Fitting a helical minibinder to a pilus biosynthesis protein

An exposed tyrosine lay on one strand of the target site, with a glycine and an asparagine in the turn just beyond it and valines on the neighbouring strands. The target was a toxin co-regulated pilus biosynthesis Q family protein from Burkholderiaceae, possibly a single domain of it, and the binder had 69 residues. All structures and binding outcomes below came from computation, and none from measurement.

Target sequence: MTAVSAASEPGFALQAGQSLQAQLQSWATDAGWTVVWTSPDDWVVPGGQRYAGPFADAARQVIEALALDGADIRADLYMGNRTLVVHVAGEDE

Starting binder: MSEKEEKIYKGYKKLLKMIEDGKMTDKQDAIDMIKKFIRIIDKRLKKRKNKKMKKLAKEFKRLLAKIEN

The predicted pose of the binder on its target:
């Protein structure tokens, strides 16, 4: 059985059971982006999945998936400074 | 300050420091970012007092004035 490497494929792999914050930071480092975390919460993504890159597209997809699933999370992407800011969508009432 | 509020504060403090250190080279992008977060922080302050967050909002407003001039 021959192992096949996918090292040159565009995209980012999200691993189940691990911190969303830690994984997004790792992706950002590889892509030359900065992540600023301003949410009080962190999430664990339910299943392993690969997201097509570049980083901005992959990060957006992950955050949107969590938001659709009810997480109080939002991402602002600042392309000119290659900065992702993760924050809460709603306000404390 | 609760643990959750401290995490939020630390995130915005990091952002402020990045801008102060000149790490944000796209000026208009930095302006948009600062304006957005002033709005968010001010909304949070309307719901719950936080002296550290109030000071931080003032620092962002001061920084915005510097960048726009």
């Amino acid at each position: 059985m021959t192992a096949v490497s996918a090292a040159s494929e565009p995209g980012f792999a999200l691993q189940a059971g691990q911190s969303l914050q830690a994984q997004l930071q790792s992706w950002a480092t590889d892509a030359g982006w900065t992540v600023v975390w301003t949410s009080p919460d962190d999430w664990v993504v339910p299943g392993g999945q690969r997201y097509a890159g570049p980083f901005a597209d992959a990060a957006r997809q992950v955050i949107e998936a969590l938001a659709l699933d009810g997480a109080d999370i939002r991402a602002d992407l600042y392309m000119g400074n290659r900065t992702l800011v993760v924050h809460v969508a709603g306000e404390d009432e | 300050m609760s643990e959750k509020e401290e995490k939020i504060y630390k995130g915005y403090k990091k952002l402020l420091k990045m801008i102060e250190d000149g790490k944000m080279t796209d000026k208009q992008d930095a302006i948009d970012m600062i304006k957005k977060f002033i709005r968010i922080i001010d909304k949070r302050l309307k719901k719950r007092k936080n002296k550290k967050m109030k000071k931080l909002a003032k620092e962002f407003k001061r920084l915005l004035a510097k960048i726009e001039n």

The binder's first helix ran along target T34 to P40. The loop after it met the turn at target G80 and N81, and the second helix crossed the tyrosine, target Y78, along with D76, T83, V85 and H87. Each round made two edits to the running best, always in the binder.

Round 1 made D29Q/R48N. Binder D29 had rested against target Y78, G80 and N81, with hydrogen bonds to the turn's backbone and the N81 side chain, while R48 had no lasting contact. Predicted affinity held about level, and the starting design was kept. Glutamine preserved the backbone bonds but lost the one to the N81 side chain, and N48 stayed off the target. A negative charge at position 29 therefore seemed dispensable.

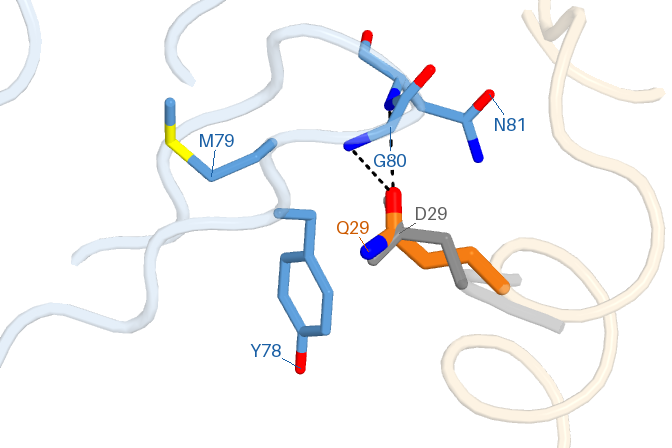
D29Q is shown near target Y78, G80 and N81, with the old side chain gray, the new one orange and target residues blue. These views use one predicted model apiece and draw its polar contacts as dashes; some don't hold up in repeat predictions, and the text doesn't count them.

Round 2 tried F37L/I40Q on the second helix, where F37 had lain against target Y78 and V85, and I40 against target H87. Predicted affinity increased, and this became the running best. L37 made no regular contact and Q40 only grazed target D76, H87 and E91, but binder I8 now reached target T38 and binder L15 reached target V85. Removing the bulky ring may have let the first helix settle closer, and glutamine plausibly suited its polar neighbours, though the two effects could not be separated.

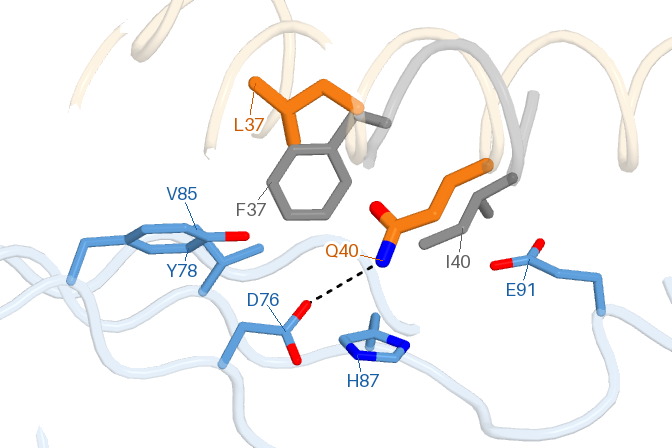
F37L and I40Q are shown with target D76, Y78, V85, H87 and E91.

In round 3 the edits were D26E/D29P. Binder D26 had touched target G80 and bonded through its backbone to N81, and D29 had also held that turn. Predicted affinity decreased, so the pair was dropped. Neither new residue kept a stable contact, and binder T25 lost its bond to target N81. Proline, with no amide hydrogen or polar side chain, probably could not support this network.

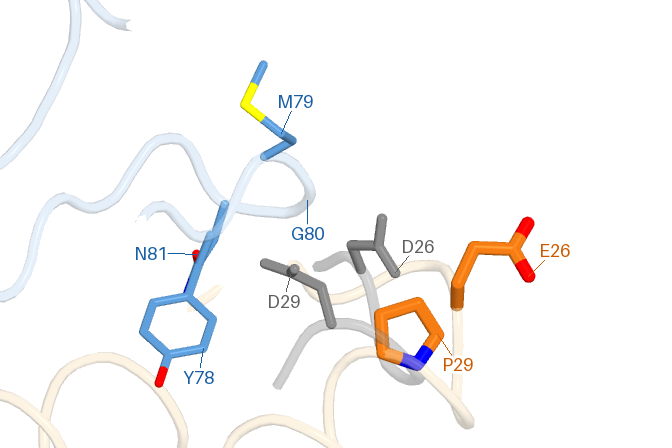
D26E and D29P appear beside target Y78, G80 and N81.

Round 4 introduced L15N/R44D. Binder L15 had covered target V36 and V85, and R44 had formed a salt bridge with target E91. The result was a large decrease in predicted affinity. N15 retained only target V36, and D44 had no lasting partner. A polar amide against valines and an acid near a glutamate were both likely costs.

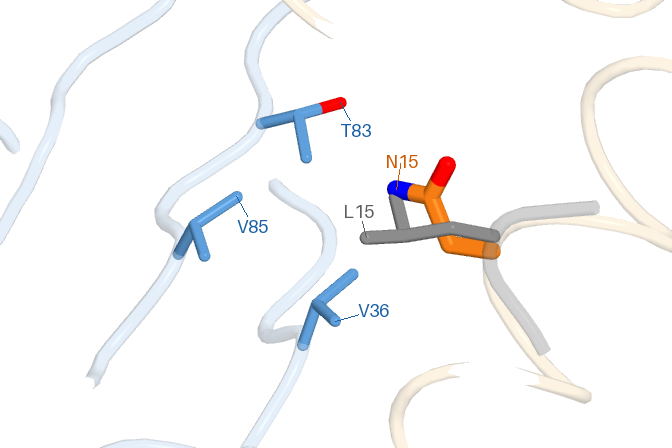
L15N is drawn with target V36, T83 and V85.

Round 5 paired A30P/D32E, at positions that had only brushed target N81 and Y78, respectively. Predicted affinity decreased sharply. P30 still grazed target N81 and E32 lost touch, while binder I8, L15 and D29 each gave up a contact. Such scattered losses suggested that proline had distorted the second helix and shifted the whole binder.

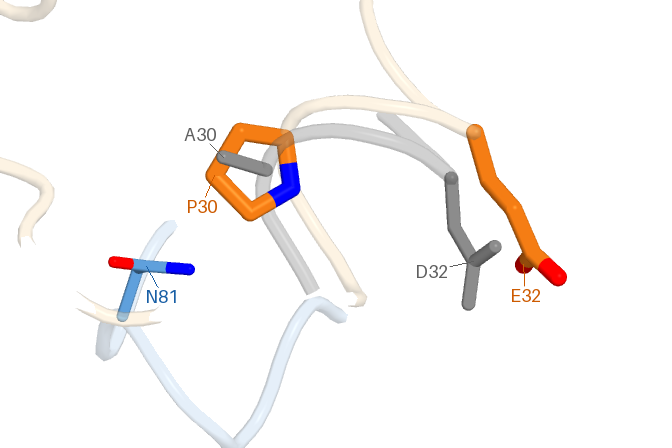
A30P and D32E are shown near target N81.

Round 6 tested M18H/D32I. Binder M18 had leaned on target T34, and D32 lay at the fringe of target Y78. Predicted affinity was essentially unchanged, and the round 2 design remained the running best. H18 hydrogen-bonded to target T34, and I32 stayed peripheral. Small gains elsewhere, including a bond from binder K14 to target Q25, may have offset the loss of binder L15's contact with target V85.

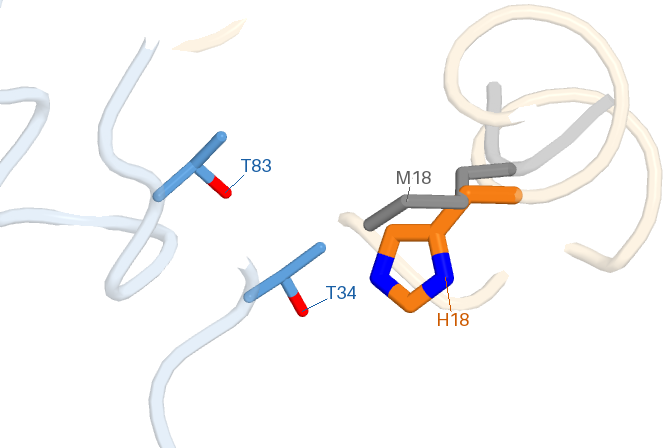
M18H is shown with target T34 and T83.

For round 7 the edits were M33R/R44H. Binder M33 had spanned target Y78 and T83, and R44 had paired with target E91. A steep decrease in predicted affinity followed. R33 kept target Y78 and bonded to the L77 backbone but left T83, and H44 made a hydrogen bond in place of the salt bridge. Binder T25 and D26 also let go of target N81. The new bonds apparently could not repay the lost packing, charge pairing and loop contacts.

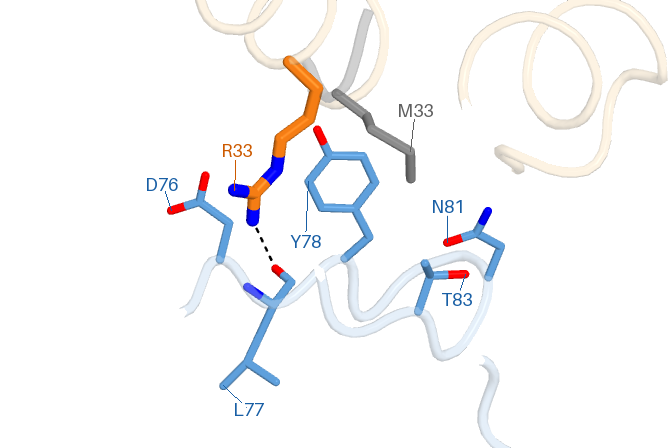
M33R appears among target D76, L77, Y78, N81 and T83.

Round 8 made K4L/D29T. Binder K4 had lain on target P40 and formed a salt bridge with D41, while D29 held the target's turn. Predicted affinity decreased greatly, and the binder could not be placed reliably, so contacts offered no explanation. Leucine removed a charge, and β-branched threonine fits helices poorly, but either cause was conjecture.

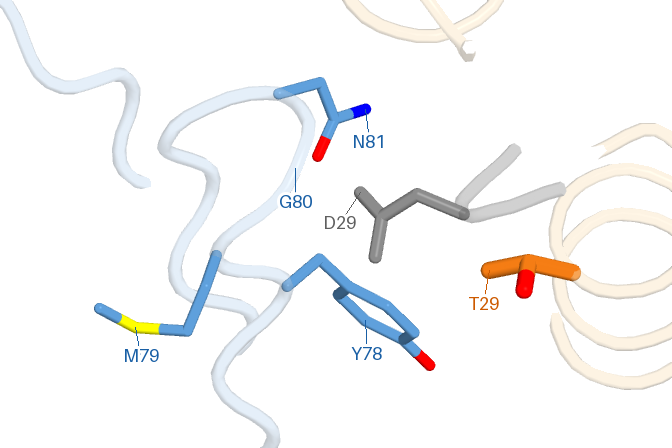
D29T is drawn beside target Y78, G80 and N81.

Round 9 brought I8F/D26L. Binder I8 had nestled against target T38, S39 and P40, and D26 against the target's turn. Here predicted affinity decreased by a wide margin. F8 kept target P40 and reached V88 but left T38 and S39, whereas L26 preserved the backbone bond to target N81. Binder K4 lost its salt bridge and M18 its contact with target T34, so the larger ring may have displaced the first helix.

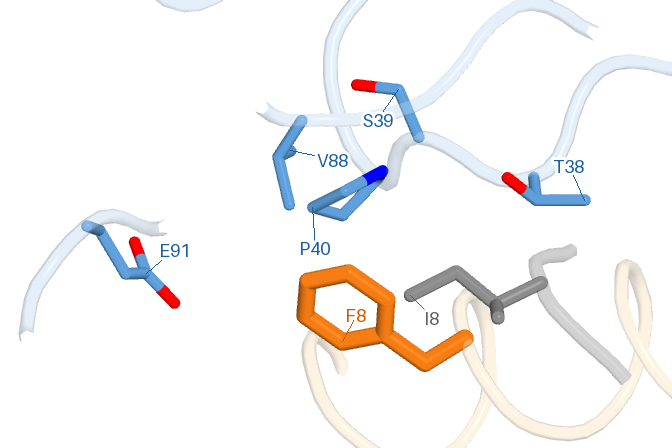
I8F is shown with target T38, S39, P40 and V88.

Round 10 combined D26Y/R44Q, replacing the aspartate at target G80 and N81 and the arginine paired with target E91. Predicted affinity decreased. Y26 kept both of the aspartate's contacts, as might be expected where the hydrogen bond came from the backbone. Q44 had no stable partner, making the missing salt bridge the likelier cause.

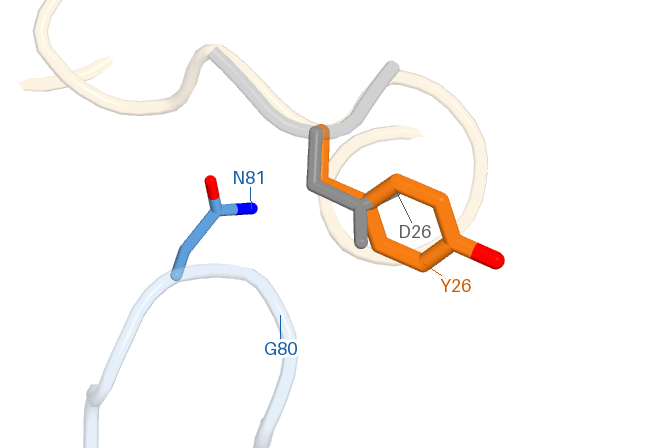
D26Y appears next to target G80 and N81.

Round 11 tried K7R/A30P. In the running best, K7 bonded to target Q21 and lay against target W37, while A30 just reached target N81. The decrease in predicted affinity was large. R7 only skimmed target W37, P30 made no regular contact, and binder D26 lost its bond to target N81. The outcome echoed round 5 and again cast suspicion on proline, although the lysine's lost contacts could also have mattered.

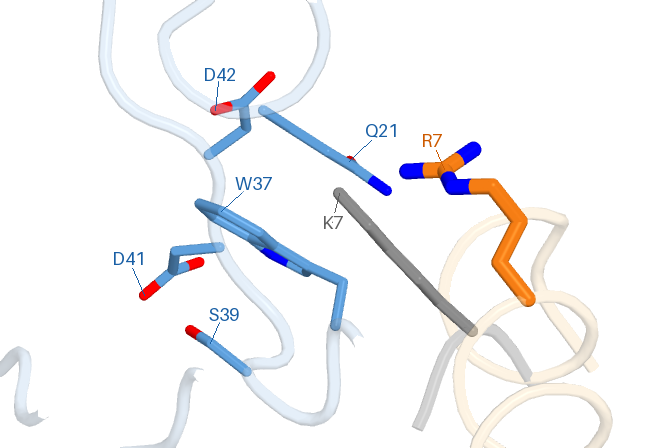
K7R is shown with target Q21, W37, S39 and D41.

In round 12 the pair was M33Q/K47E. Binder M33 had covered target Y78 and T83, and K47 had no lasting contact. Predicted affinity decreased steeply. Q33 touched only target Y78, E47 remained out of contact, and binder D29 released target N81. Glutamine is about as long as methionine, so its polarity was the probable problem, though the charge reversal might have contributed.

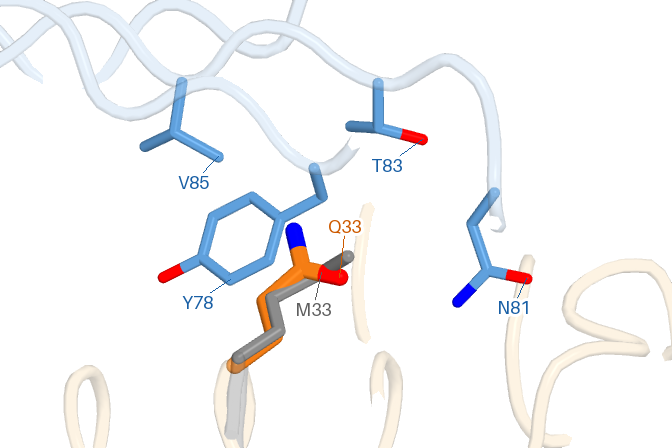
M33Q is drawn with target Y78, N81, T83 and V85.

Round 13 made D26Y/D29K, exchanging both aspartates that met target G80 and N81. Predicted affinity showed a large decrease, and no trustworthy arrangement of the complex emerged. Since Y26 had kept its contacts in round 10, the long, positive lysine was the stronger suspect, but there were no contacts to confirm it.

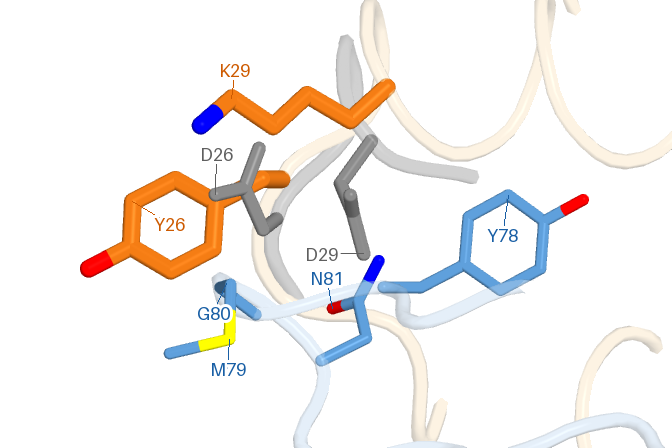
D26Y and D29K are shown near target Y78, G80 and N81.

Round 14 introduced Y12F/K36P. Binder Y12 had rested on target T38, and K36 had formed a salt bridge with target D76. Again predicted affinity decreased sharply. F12 kept the tyrosine's contact, but P36 lost target D76 and merely brushed Y78. Proline probably cost twice here, removing a charge pair and straining the helix.

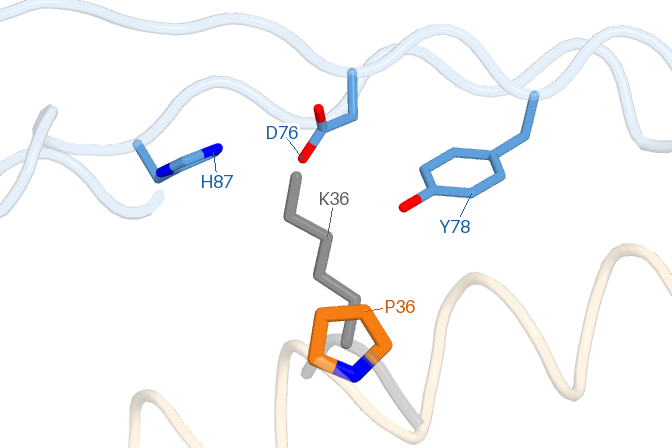
K36P appears with target D76, Y78 and H87.

Round 15 tested M33Q/R44Y, changing the methionine on target Y78 and T83 and the arginine at target E91. Predicted affinity decreased heavily, with the binder's position left uncertain. No new contacts could be read, but the result agreed with every earlier replacement of either residue.

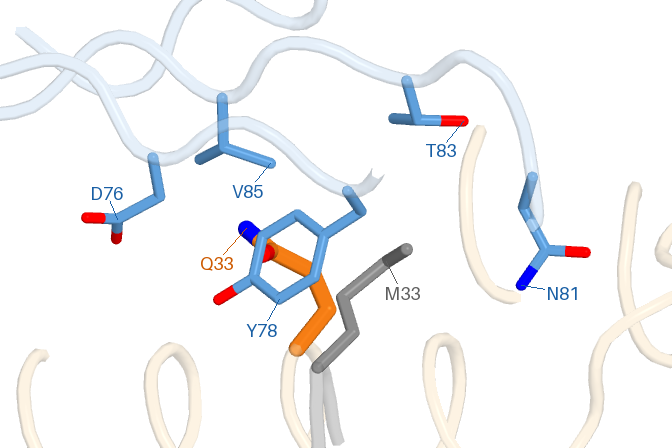
M33Q, laid onto the earlier design's pose, is shown with target D76, Y78, N81, T83 and V85.

Round 16 paired I8L/Q40M. Binder I8 had touched target T38, S39 and P40, and Q40 had lightly met target D76, H87 and E91. The outcome was a decrease in predicted affinity. L8 kept all of isoleucine's partners and M40 lay against target H87 and E91, while binder L15 lost target V85. The contacts explained little, though methionine may have suited the polar patch less well than glutamine.

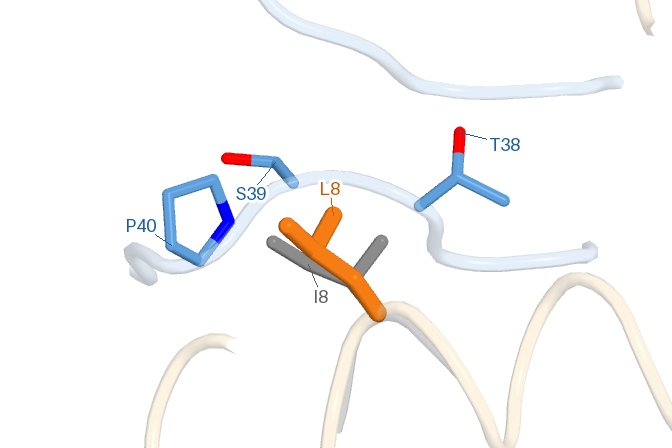
I8L is drawn against target T38, S39 and P40.

Round 17 made Y12N/Q40T. Binder Y12 had lain on target T38, and Q40 at the edge of target D76, H87 and E91. Predicted affinity decreased greatly. N12 scarcely reached target T38, T40 touched only target E91, and binder I8 and L15 each lost a contact. Both new side chains were shorter and may have left the interface underfilled.

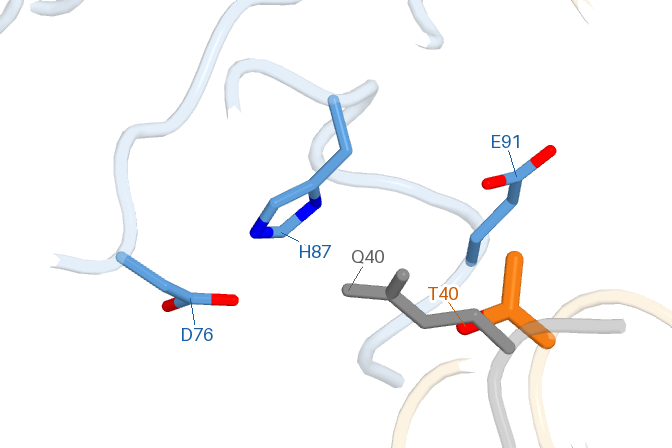
Q40T is shown with target D76, H87 and E91.

Round 18 tried M24I/M33I, at the methionines touching target N81 and target Y78 and T83, respectively. A large decrease in predicted affinity resulted. I24 kept its contact, but I33 reached only target Y78, as arginine and glutamine had also missed T83. Being nonpolar was apparently not enough at position 33, which seemed to need methionine's unbranched reach as well.

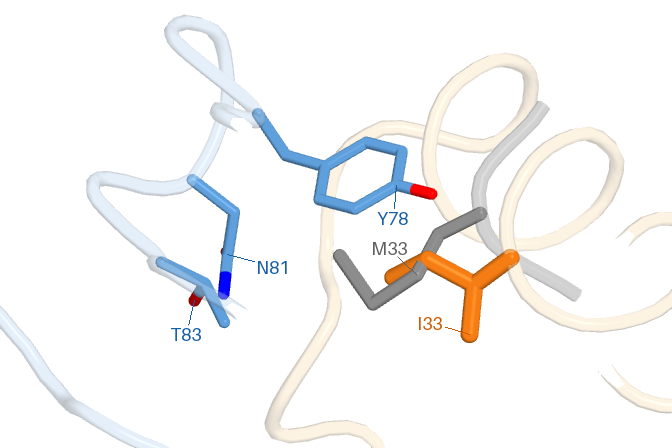
M33I appears beside target Y78, N81 and T83.

Round 19 introduced G11H/D29S. Binder G11 had only skirted target V36, W37 and T38, and D29 had contacted target Y78, G80 and N81. Predicted affinity increased, and the variant became the running best. H11 lay against target V36 and W37 and hydrogen-bonded to the backbone of V35 and W37. S29 kept target G80 and a bond to N81. Binder L37 gained target V85 and R44 gained target T38, although K4 lost its salt bridge and L15 left target V85. Histidine probably filled a gap and satisfied an exposed strand edge, but its share could not be separated from serine's.

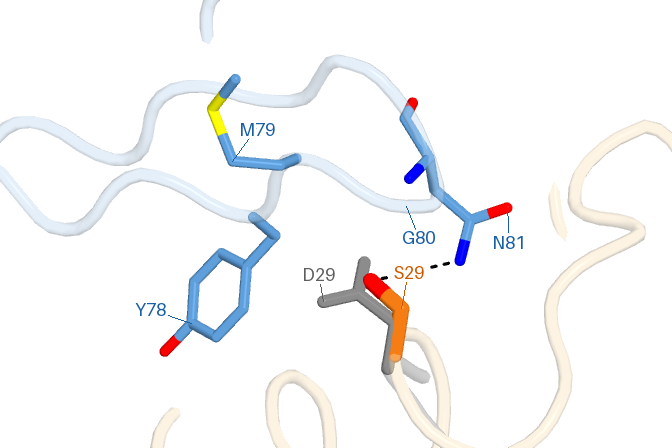
D29S is shown with target Y78, G80 and N81.

The round 19 design was the best overall. It carried G11H/D29S/F37L/I40Q, with a confidently modelled interface and a large increase in predicted affinity over the start.

Final binder: MSEKEEKIYKHYKKLLKMIEDGKMTDKQSAIDMIKKLIRQIDKRLKKRKNKKMKKLAKEFKRLLAKIEN

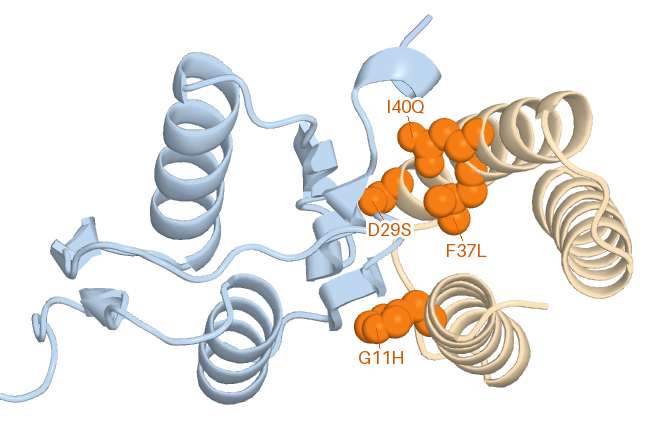
The whole final complex is shown with the target pale blue, the binder pale orange and the side chains that differ from the start as orange spheres.

Along target T34 to P40, the predictions favored nonpolar packing from binder I8 and L15, an aromatic ring at position 12, and a histidine at 11 able to bond to the strand's backbone. At the target's G80 and N81 turn, they favored a loop offering backbone bonds from positions 25 and 26, followed by a hydrogen-bonding residue at 29. Serine, aspartate and glutamine all served there, although the threonine variant fared badly. Over target Y78 and T83 they consistently favored methionine at 33, with leucine nearby at 37. For the target's acidic side, they favored lysine at 36 facing D76 and D92, glutamine at 40 among D76, H87 and E91, and arginine at 44 paired with E91.

Because edits always came in pairs, these preferences remained inferences. The predictions weighed against proline in the second helix, a bulky ring at position 8, short polar residues at 12 or 15, lysine at 29, and any tested replacement of binder M33 or R44.